# Fitting a helical minibinder to a nucleotidyltransferase domain

This site on a bacterial nucleotidyltransferase domain-containing protein poses a mixed chemical problem. Acidic side chains, which interact well with water, share the surface with hydrophobic groups, which do not. A binder has to displace water from both and offer each something suitable in return.

The target sequence is: MRLEHGSIEYLRRKLLEIIGAYPELTDCRVFFFGSRVTNQGDERSDIDVGVYGHEPVPSRIWLDIQEAVEELPTLYKIDLVDFQRVSPSFREVALQKVEDIKQP

The starting minibinder has 77 residues: GRERRRLRRVRKTVRQARLVYRKFRRAYRRAERAGELTESVRASFINVLELMQALIFELLGLSDRLRLEVARALARQ

All the structures and binding outcomes here are computed, and none is measured.

In the starting model, the binder's first helix points arginines toward target carboxylates, including Asp48, Asp79 and Glu70. Its second helix runs past target Trp62, Val86, Phe90 and Val93. Each step applies script-chosen mutations to the best design so far, called the reference, and only an improvement is carried forward. Mutations always refer to the binder.

## Contacts along both helices

The first step is R67A, which trims a second-helix arginine that only grazes target Val93. With this mutation, the binder is predicted to bind the target less readily, and the starting design remains the reference. The variant cannot be placed reliably on the target, and so faint an original contact does not explain the loss.

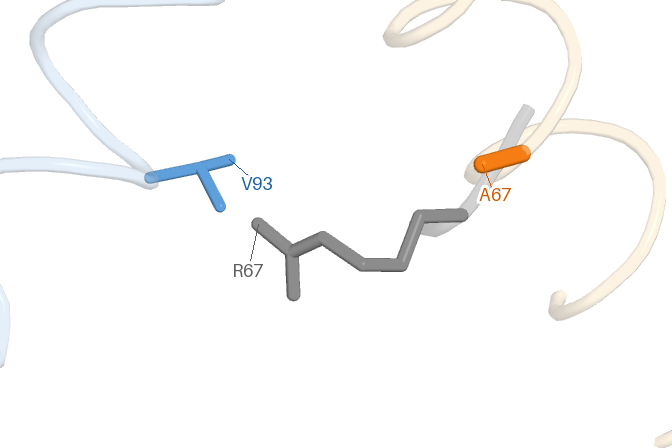
R67A beside target Val93, with the old side chain in gray, the new one in orange and the target in blue. These views use one predicted model apiece and draw its polar contacts as dashes; some don't hold up in repeat predictions, and the text doesn't count them.

R25L puts leucine in place of a first-helix arginine that lies against target Leu63 and Gln66, hydrogen-bonds to Gln66 and forms a salt bridge with Glu70. The variant should bind far less tightly than the reference. No trustworthy pose emerges. Leucine can mimic arginine's hydrocarbon stem, so the missing piece is probably the charged, hydrogen-bonding tip.

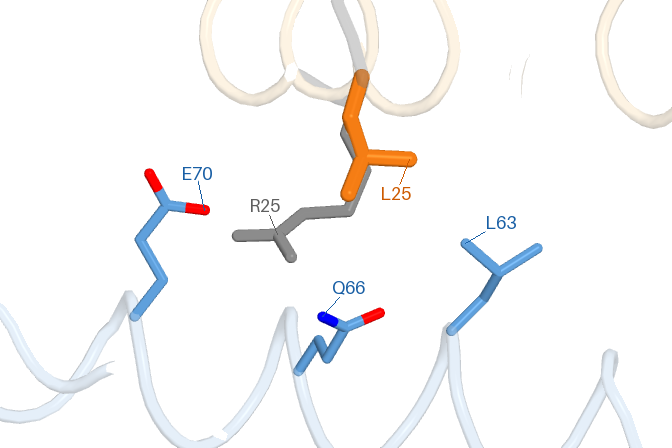
R25L laid onto the reference pose, with target Leu63, Gln66 and Glu70.

On the second helix, F57M replaces a ring resting against target Val81, Arg85 and Val86 with a flexible chain. The mutant should bind less avidly than the reference. Its placement is uncertain, so the cause is too, though hydrophobic character alone seems insufficient here.

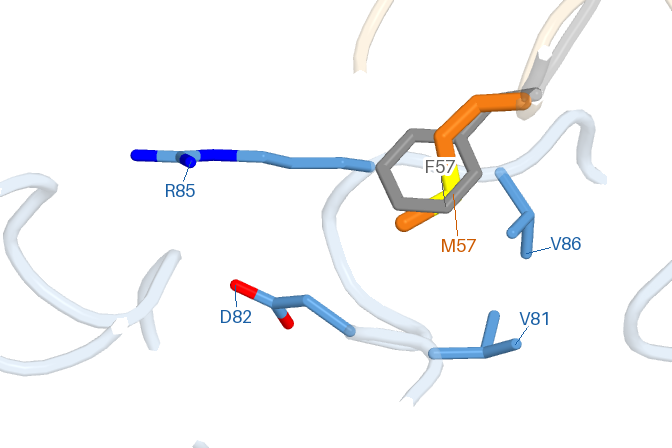
F57M with target Val81, Asp82, Arg85 and Val86.

R18P changes a first-helix arginine that pairs with target Asp48 and Asp79. Following this mutation, the modelled complex shows severely impaired binding, with no dependable pose. Proline removes the charge and also lacks the backbone hydrogen-bond donor that a helix uses, and either could contribute.

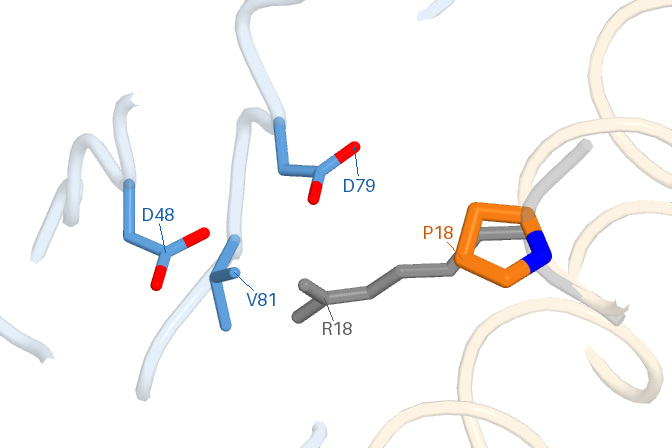
R18P with target Asp48, Asp79 and Val81.

D64L exchanges a second-helix aspartate, lying against target Phe90 and Val93, for leucine. After D64L, the predicted affinity is much higher, and this design becomes the reference. Leucine touches the same residues, while binder Arg29 gains contact with target Leu63, including a hydrogen bond to its backbone. Burying a carboxylate against nonpolar groups strips away its water without compensation, a cost that the similarly branched leucine probably avoids.

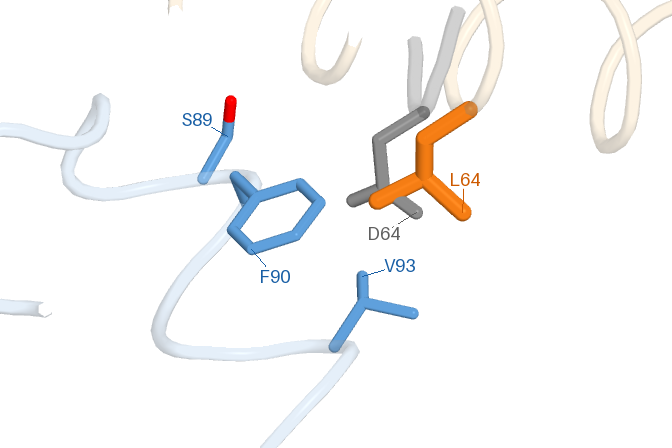
D64L with target Ser89, Phe90 and Val93.

The next step combines R22W and R25N. Binder Arg22 pairs with target Asp46 and Asp79 while lying against the like-charged Lys77, and binder Arg25 meets target Leu63, Gln66 and Glu70. With both mutations, the binder is expected to bind less readily, so neither is kept.

The pose also changes. The tryptophan contacts target His5, Glu43, Arg44 and Tyr76 and hydrogen-bonds to the Leu75 backbone, while the asparagine hydrogen-bonds to Glu43. The arginines may help set the binder's position, but their separate effects cannot be read here.

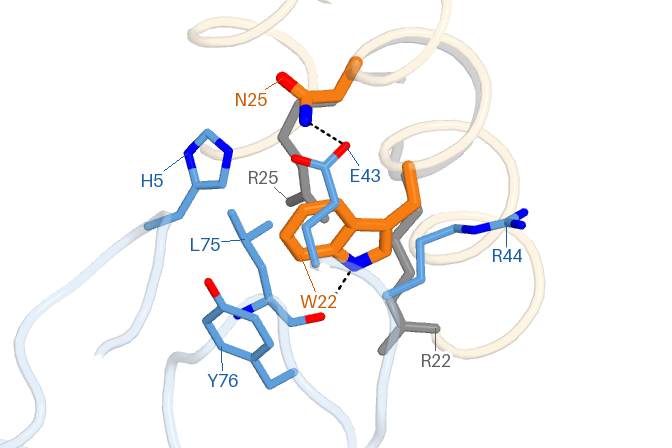
R22W and R25N, with the old binder laid onto the new pose beside target His5, Glu43, Arg44, Leu75 and Tyr76.

## The second helix, around target Val86 and Val93

L68R introduces a charge where leucine lightly brushes target Val93. The variant should bind less tightly than the reference. The arginine finds no lasting partner, and hydrogen bonds disappear between binder Arg29 and target Leu63 and between binder Gln53 and target Trp62. A charged group may be a poor match for this nonpolar edge.

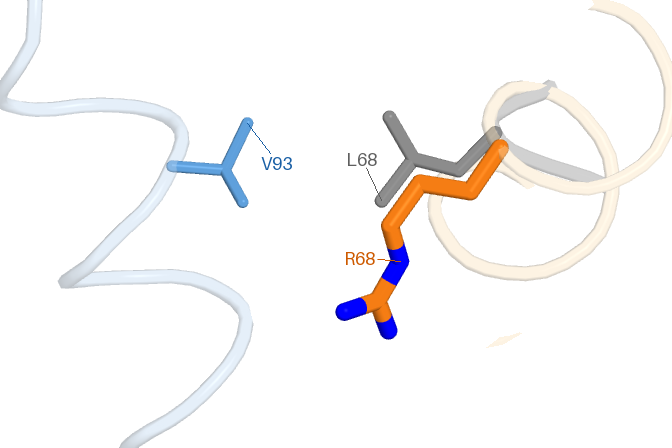
L68R beside target Val93.

R67A now returns in the D64L background, where the arginine just reaches target Gln40. The mutant should bind about as the reference does, and it is not retained. Alanine makes no steady contact. Binder Arg29 loses its hydrogen bond to target Leu63, and binder Glu50 its packing against target Ser59, apparently at little cost.

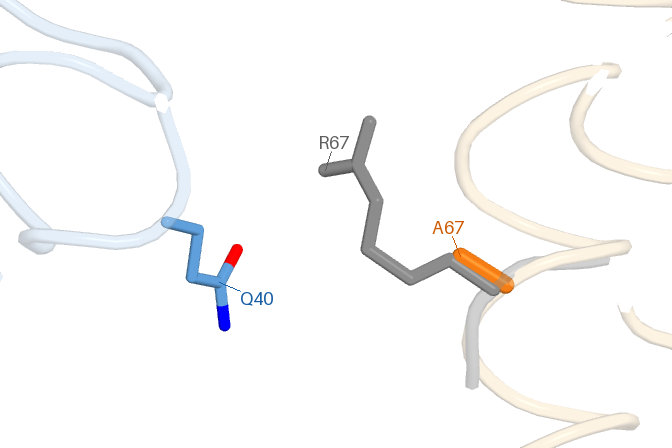
R67A beside target Gln40.

F57N puts a small amide in place of the ring that covers target Val81, Asp82, Arg85 and Val86. Following F57N, the complex shows greatly improved predicted binding, and the mutation joins D64L in the reference.

Asparagine touches only target Val86, but binder Leu60 now reaches target Phe33, binder Leu64 reaches target Ala94, and binder Arg11 hydrogen-bonds to the backbone of target Gln40. Some packing against target Leu63 and Ser59 is lost. A shorter, polar residue may let the helix settle closer than phenylalanine or methionine allows, although methionine was tested in a different background.

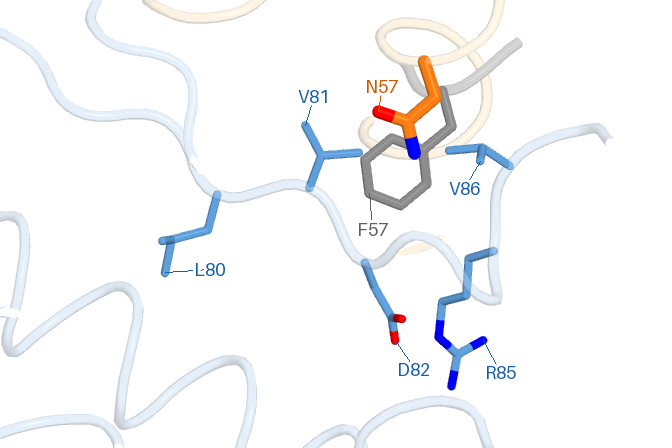
F57N with target Leu80, Val81, Asp82, Arg85 and Val86.

## Facing the target helices at Glu70 and Phe90

R25Y places an aromatic ring where arginine lies along target Leu63 and Gln66 and pairs with Glu70. After this mutation, the computed affinity is much lower, and the binder has no reliable placement. Tyrosine offers bulk and a hydrogen-bonding group but, like leucine and asparagine, no positive charge, which suggests that the salt bridge matters.

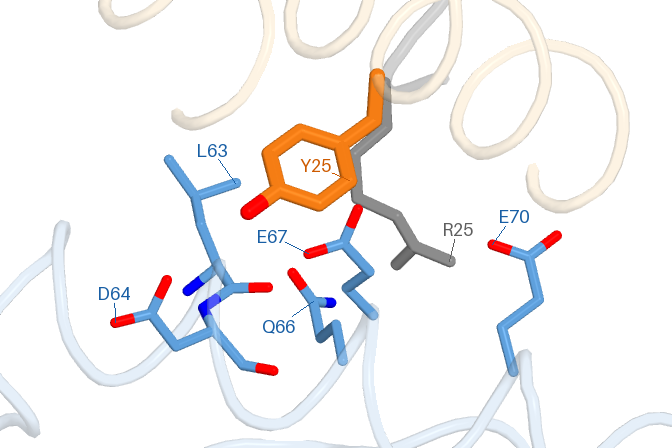
R25Y laid onto the reference pose, with target Leu63, Asp64, Gln66, Glu67 and Glu70.

L68F enlarges a leucine that now rests against target Val93. Carrying L68F, the binder is predicted to bind much as before, so leucine stays. The ring only skims target Gln96, and binder Arg26 loses its packing against target Glu70. This edge seems to tolerate another hydrophobic residue better than arginine, without rewarding the extra size.

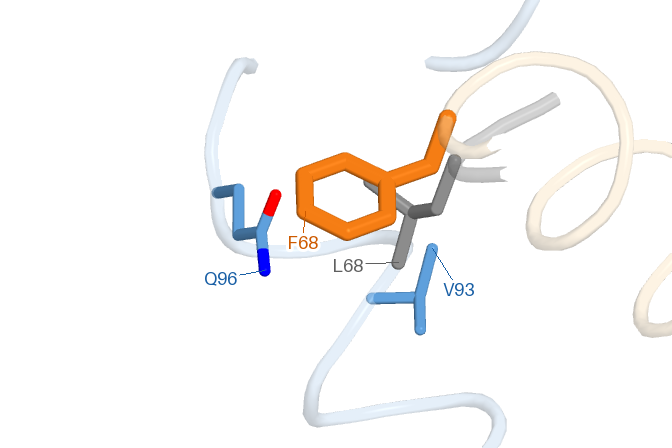
L68F with target Val93 and Gln96.

L64D restores the original aspartate where leucine contacts target Phe90 and Ala94. The variant should bind far less tightly than the reference. Aspartate touches target Val93 instead, binder Leu60 leaves target Phe33, and binder Arg11 and Gln53 lose hydrogen bonds to target Gln40 and Gln66, respectively. The reversal supports the idea that this patch prefers a nonpolar partner, even with F57N present.

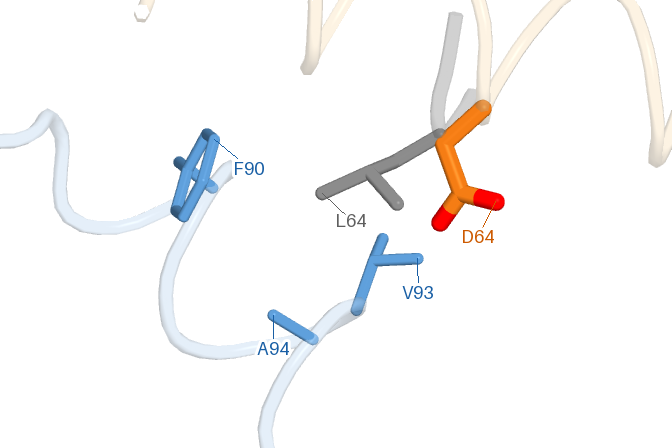
L64D with target Phe90, Val93 and Ala94.

R25K and R33K together swap arginines for lysines. Binder Arg25 contacts target Leu63, Gln66 and Glu70, while binder Arg33 pairs with target Glu67. The double mutant should bind less avidly than the reference.

Binder Lys25 still touches target Leu63 and pairs with Glu70, and it hydrogen-bonds to Gln66, but binder Lys33 has no steady partner. Binder Arg26 loses target Glu70, and binder Arg29 trades target Asp64 for Glu70. Arginine's reach and broad tip may support this network in a way that charge alone cannot, though neither mutation can be singled out.

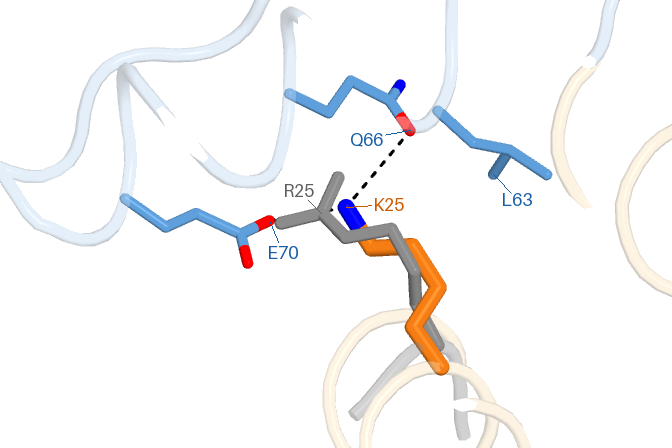
R25K with target Leu63, Gln66 and Glu70.

## Near target Gln40 and the aspartate cluster

L51Q and R67A arrive together on the second helix. Binder Leu51 has no lasting target contact, while binder Arg67 now lies against target Thr38 and Gln40 and hydrogen-bonds to the latter. Following the pair, the modelled complex shows improved binding, and both mutations enter the reference.

Binder Gln51 also lacks a steady partner, binder Ala67 hydrogen-bonds through its backbone to target Gln40, and binder Arg65 gains contact with target Val93. These changes do not clearly explain the gain. R67A alone was tested only in earlier backgrounds, so the credit belongs to the pair.

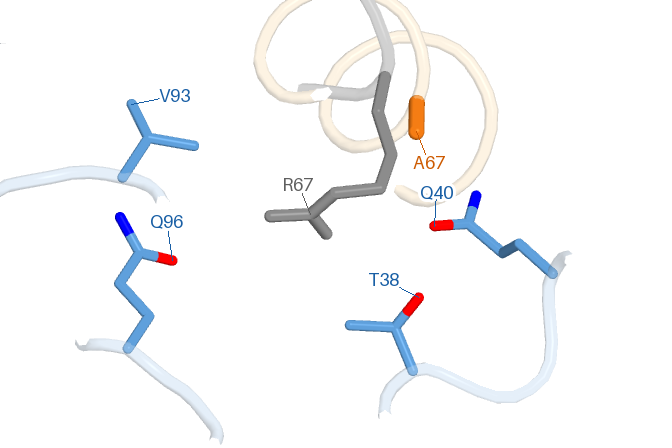
R67A with target Thr38, Gln40, Val93 and Gln96.

R18Y replaces the arginine that now bridges target Asp46, Asp48 and Asp79. After R18Y, the expected affinity is much lower. Tyrosine rests against target Lys77, while binder Arg22 gives up target Asp46, Lys77 and Asp79 and touches Glu70 instead. Tyrosine fits a helix far better than proline does, so the large losses with both point to the missing positive charge as a shared cause.

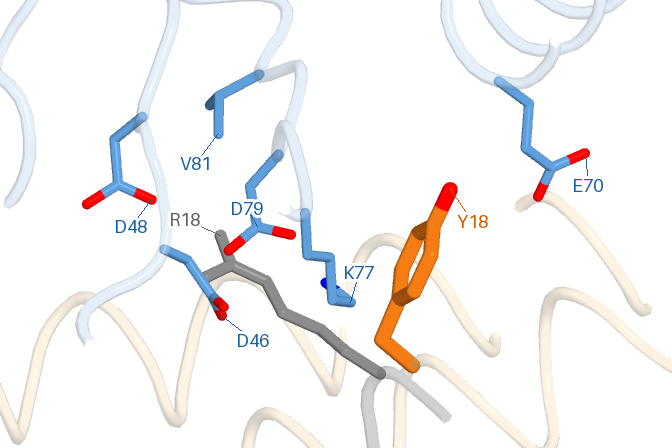
R18Y with target Asp46, Asp48, Glu70, Lys77, Asp79 and Val81.

## Polar side chains across the interface

R26Y changes a first-helix arginine that leans on target Glu70 and forms a salt bridge with it. With tyrosine there, the binder is predicted to bind about as before, and the reference stands. The ring makes no steady contact, and binder Leu68 slips off target Val93. This salt bridge may be dispensable because binder Arg25 also serves that glutamate.

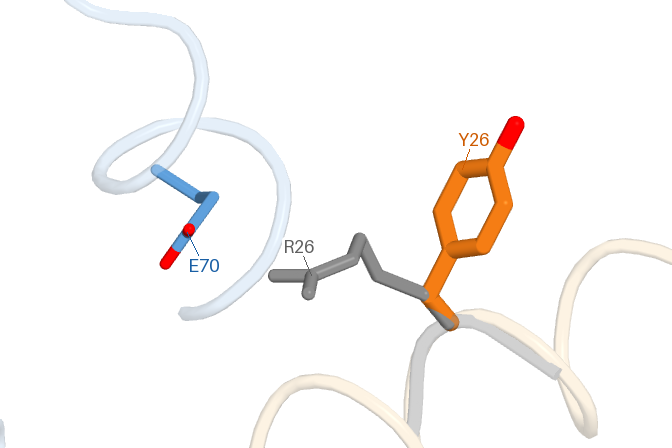
R26Y beside target Glu70.

R11S shortens a first-helix arginine that hydrogen-bonds to the backbone of target Gln40. The variant should bind about as well as the reference and is not adopted. Serine has no lasting contact. The original bond probably earns little once the costs of shedding water and restraining a long side chain are paid.

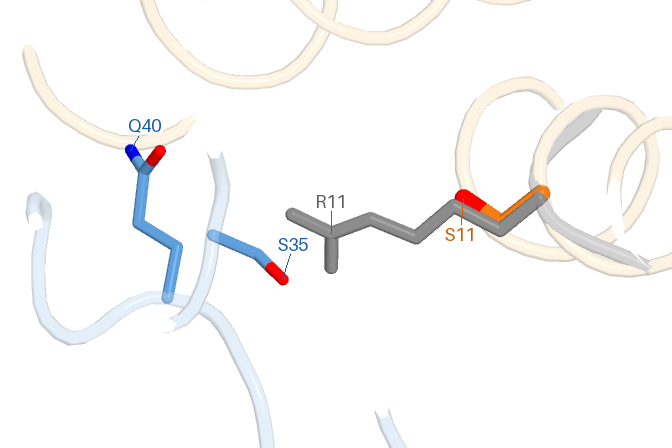
R11S with target Ser35 and Gln40.

Q53L removes a second-helix amide that hydrogen-bonds to target Trp62. The mutant should bind much as the reference does, so glutamine stays. Leucine makes only glancing contact with target Trp62 and Gln66, and binder Arg65 and Leu68 lose their packing against target Val93. The hydrogen bond appears to add little, perhaps because water can replace it.

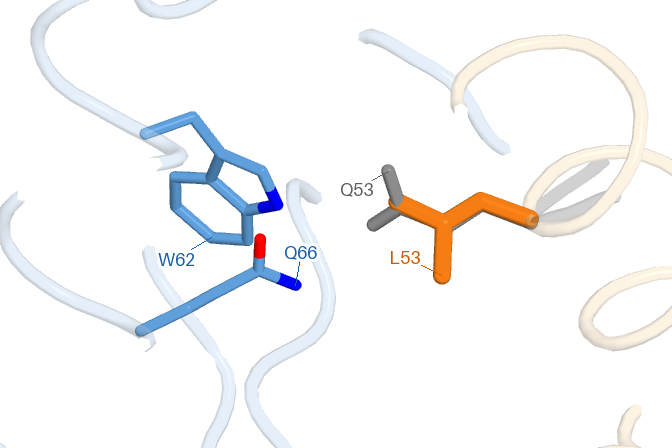
Q53L with target Trp62 and Gln66.

R65Q replaces a second-helix arginine that sits against target Val93. Following this mutation, the complex shows essentially unchanged predicted binding, and the reference is retained. Glutamine only brushes that valine, and binder Leu68 loses its packing there. Neither the arginine's length nor its charge seems important.

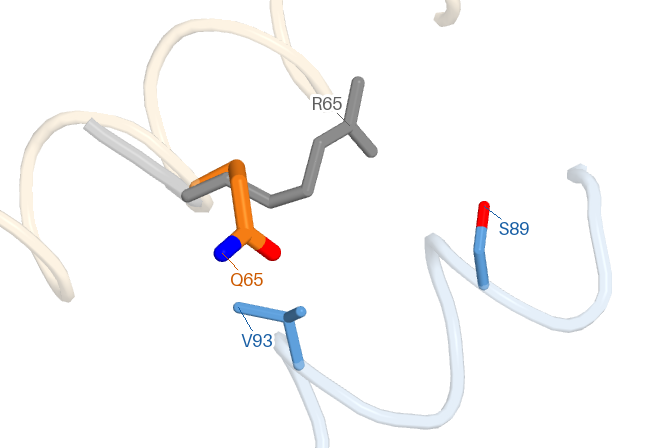
R65Q with target Ser89 and Val93.

## The interface as a whole

The best design carries L51Q, F57N, D64L and R67A. It is predicted to bind far better than the starting design, and its interface is modelled with confidence.

Its sequence is: GRERRRLRRVRKTVRQARLVYRKFRRAYRRAERAGELTESVRASFINVLEQMQALINELLGLSLRLALEVARALARQ

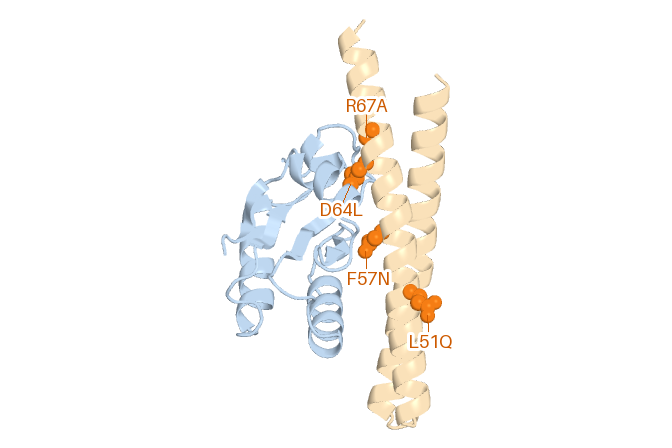
The final complex, with the target in pale blue, the binder in pale orange and the side chains that differ from the start as orange spheres.

On the binder's first helix, the predictions favor arginine at position 18, facing target Asp46, Asp48 and Asp79, and at position 25, reaching past target Leu63 and Gln66 to Glu70. Binder Arg22 and Arg33 are sensible to keep, although each was changed only alongside position 25.

On the second helix, the predictions favor a nonpolar leucine at 64, against target Phe90 and Ala94, and a compact, polar asparagine at 57, beside target Val86. Binder Gln51 and Ala67 are supported as a pair. Binder positions 11, 26, 53 and 65 each tolerate the substitution tried, and 68 accepts leucine or phenylalanine.

The choices to avoid, according to these predictions, are neutral replacements at binder positions 18 and 25, lysines at 25 and 33 together, bulky hydrophobic residues at 57, arginine at 68, and an aspartate at 64 facing the target's hydrophobic patch.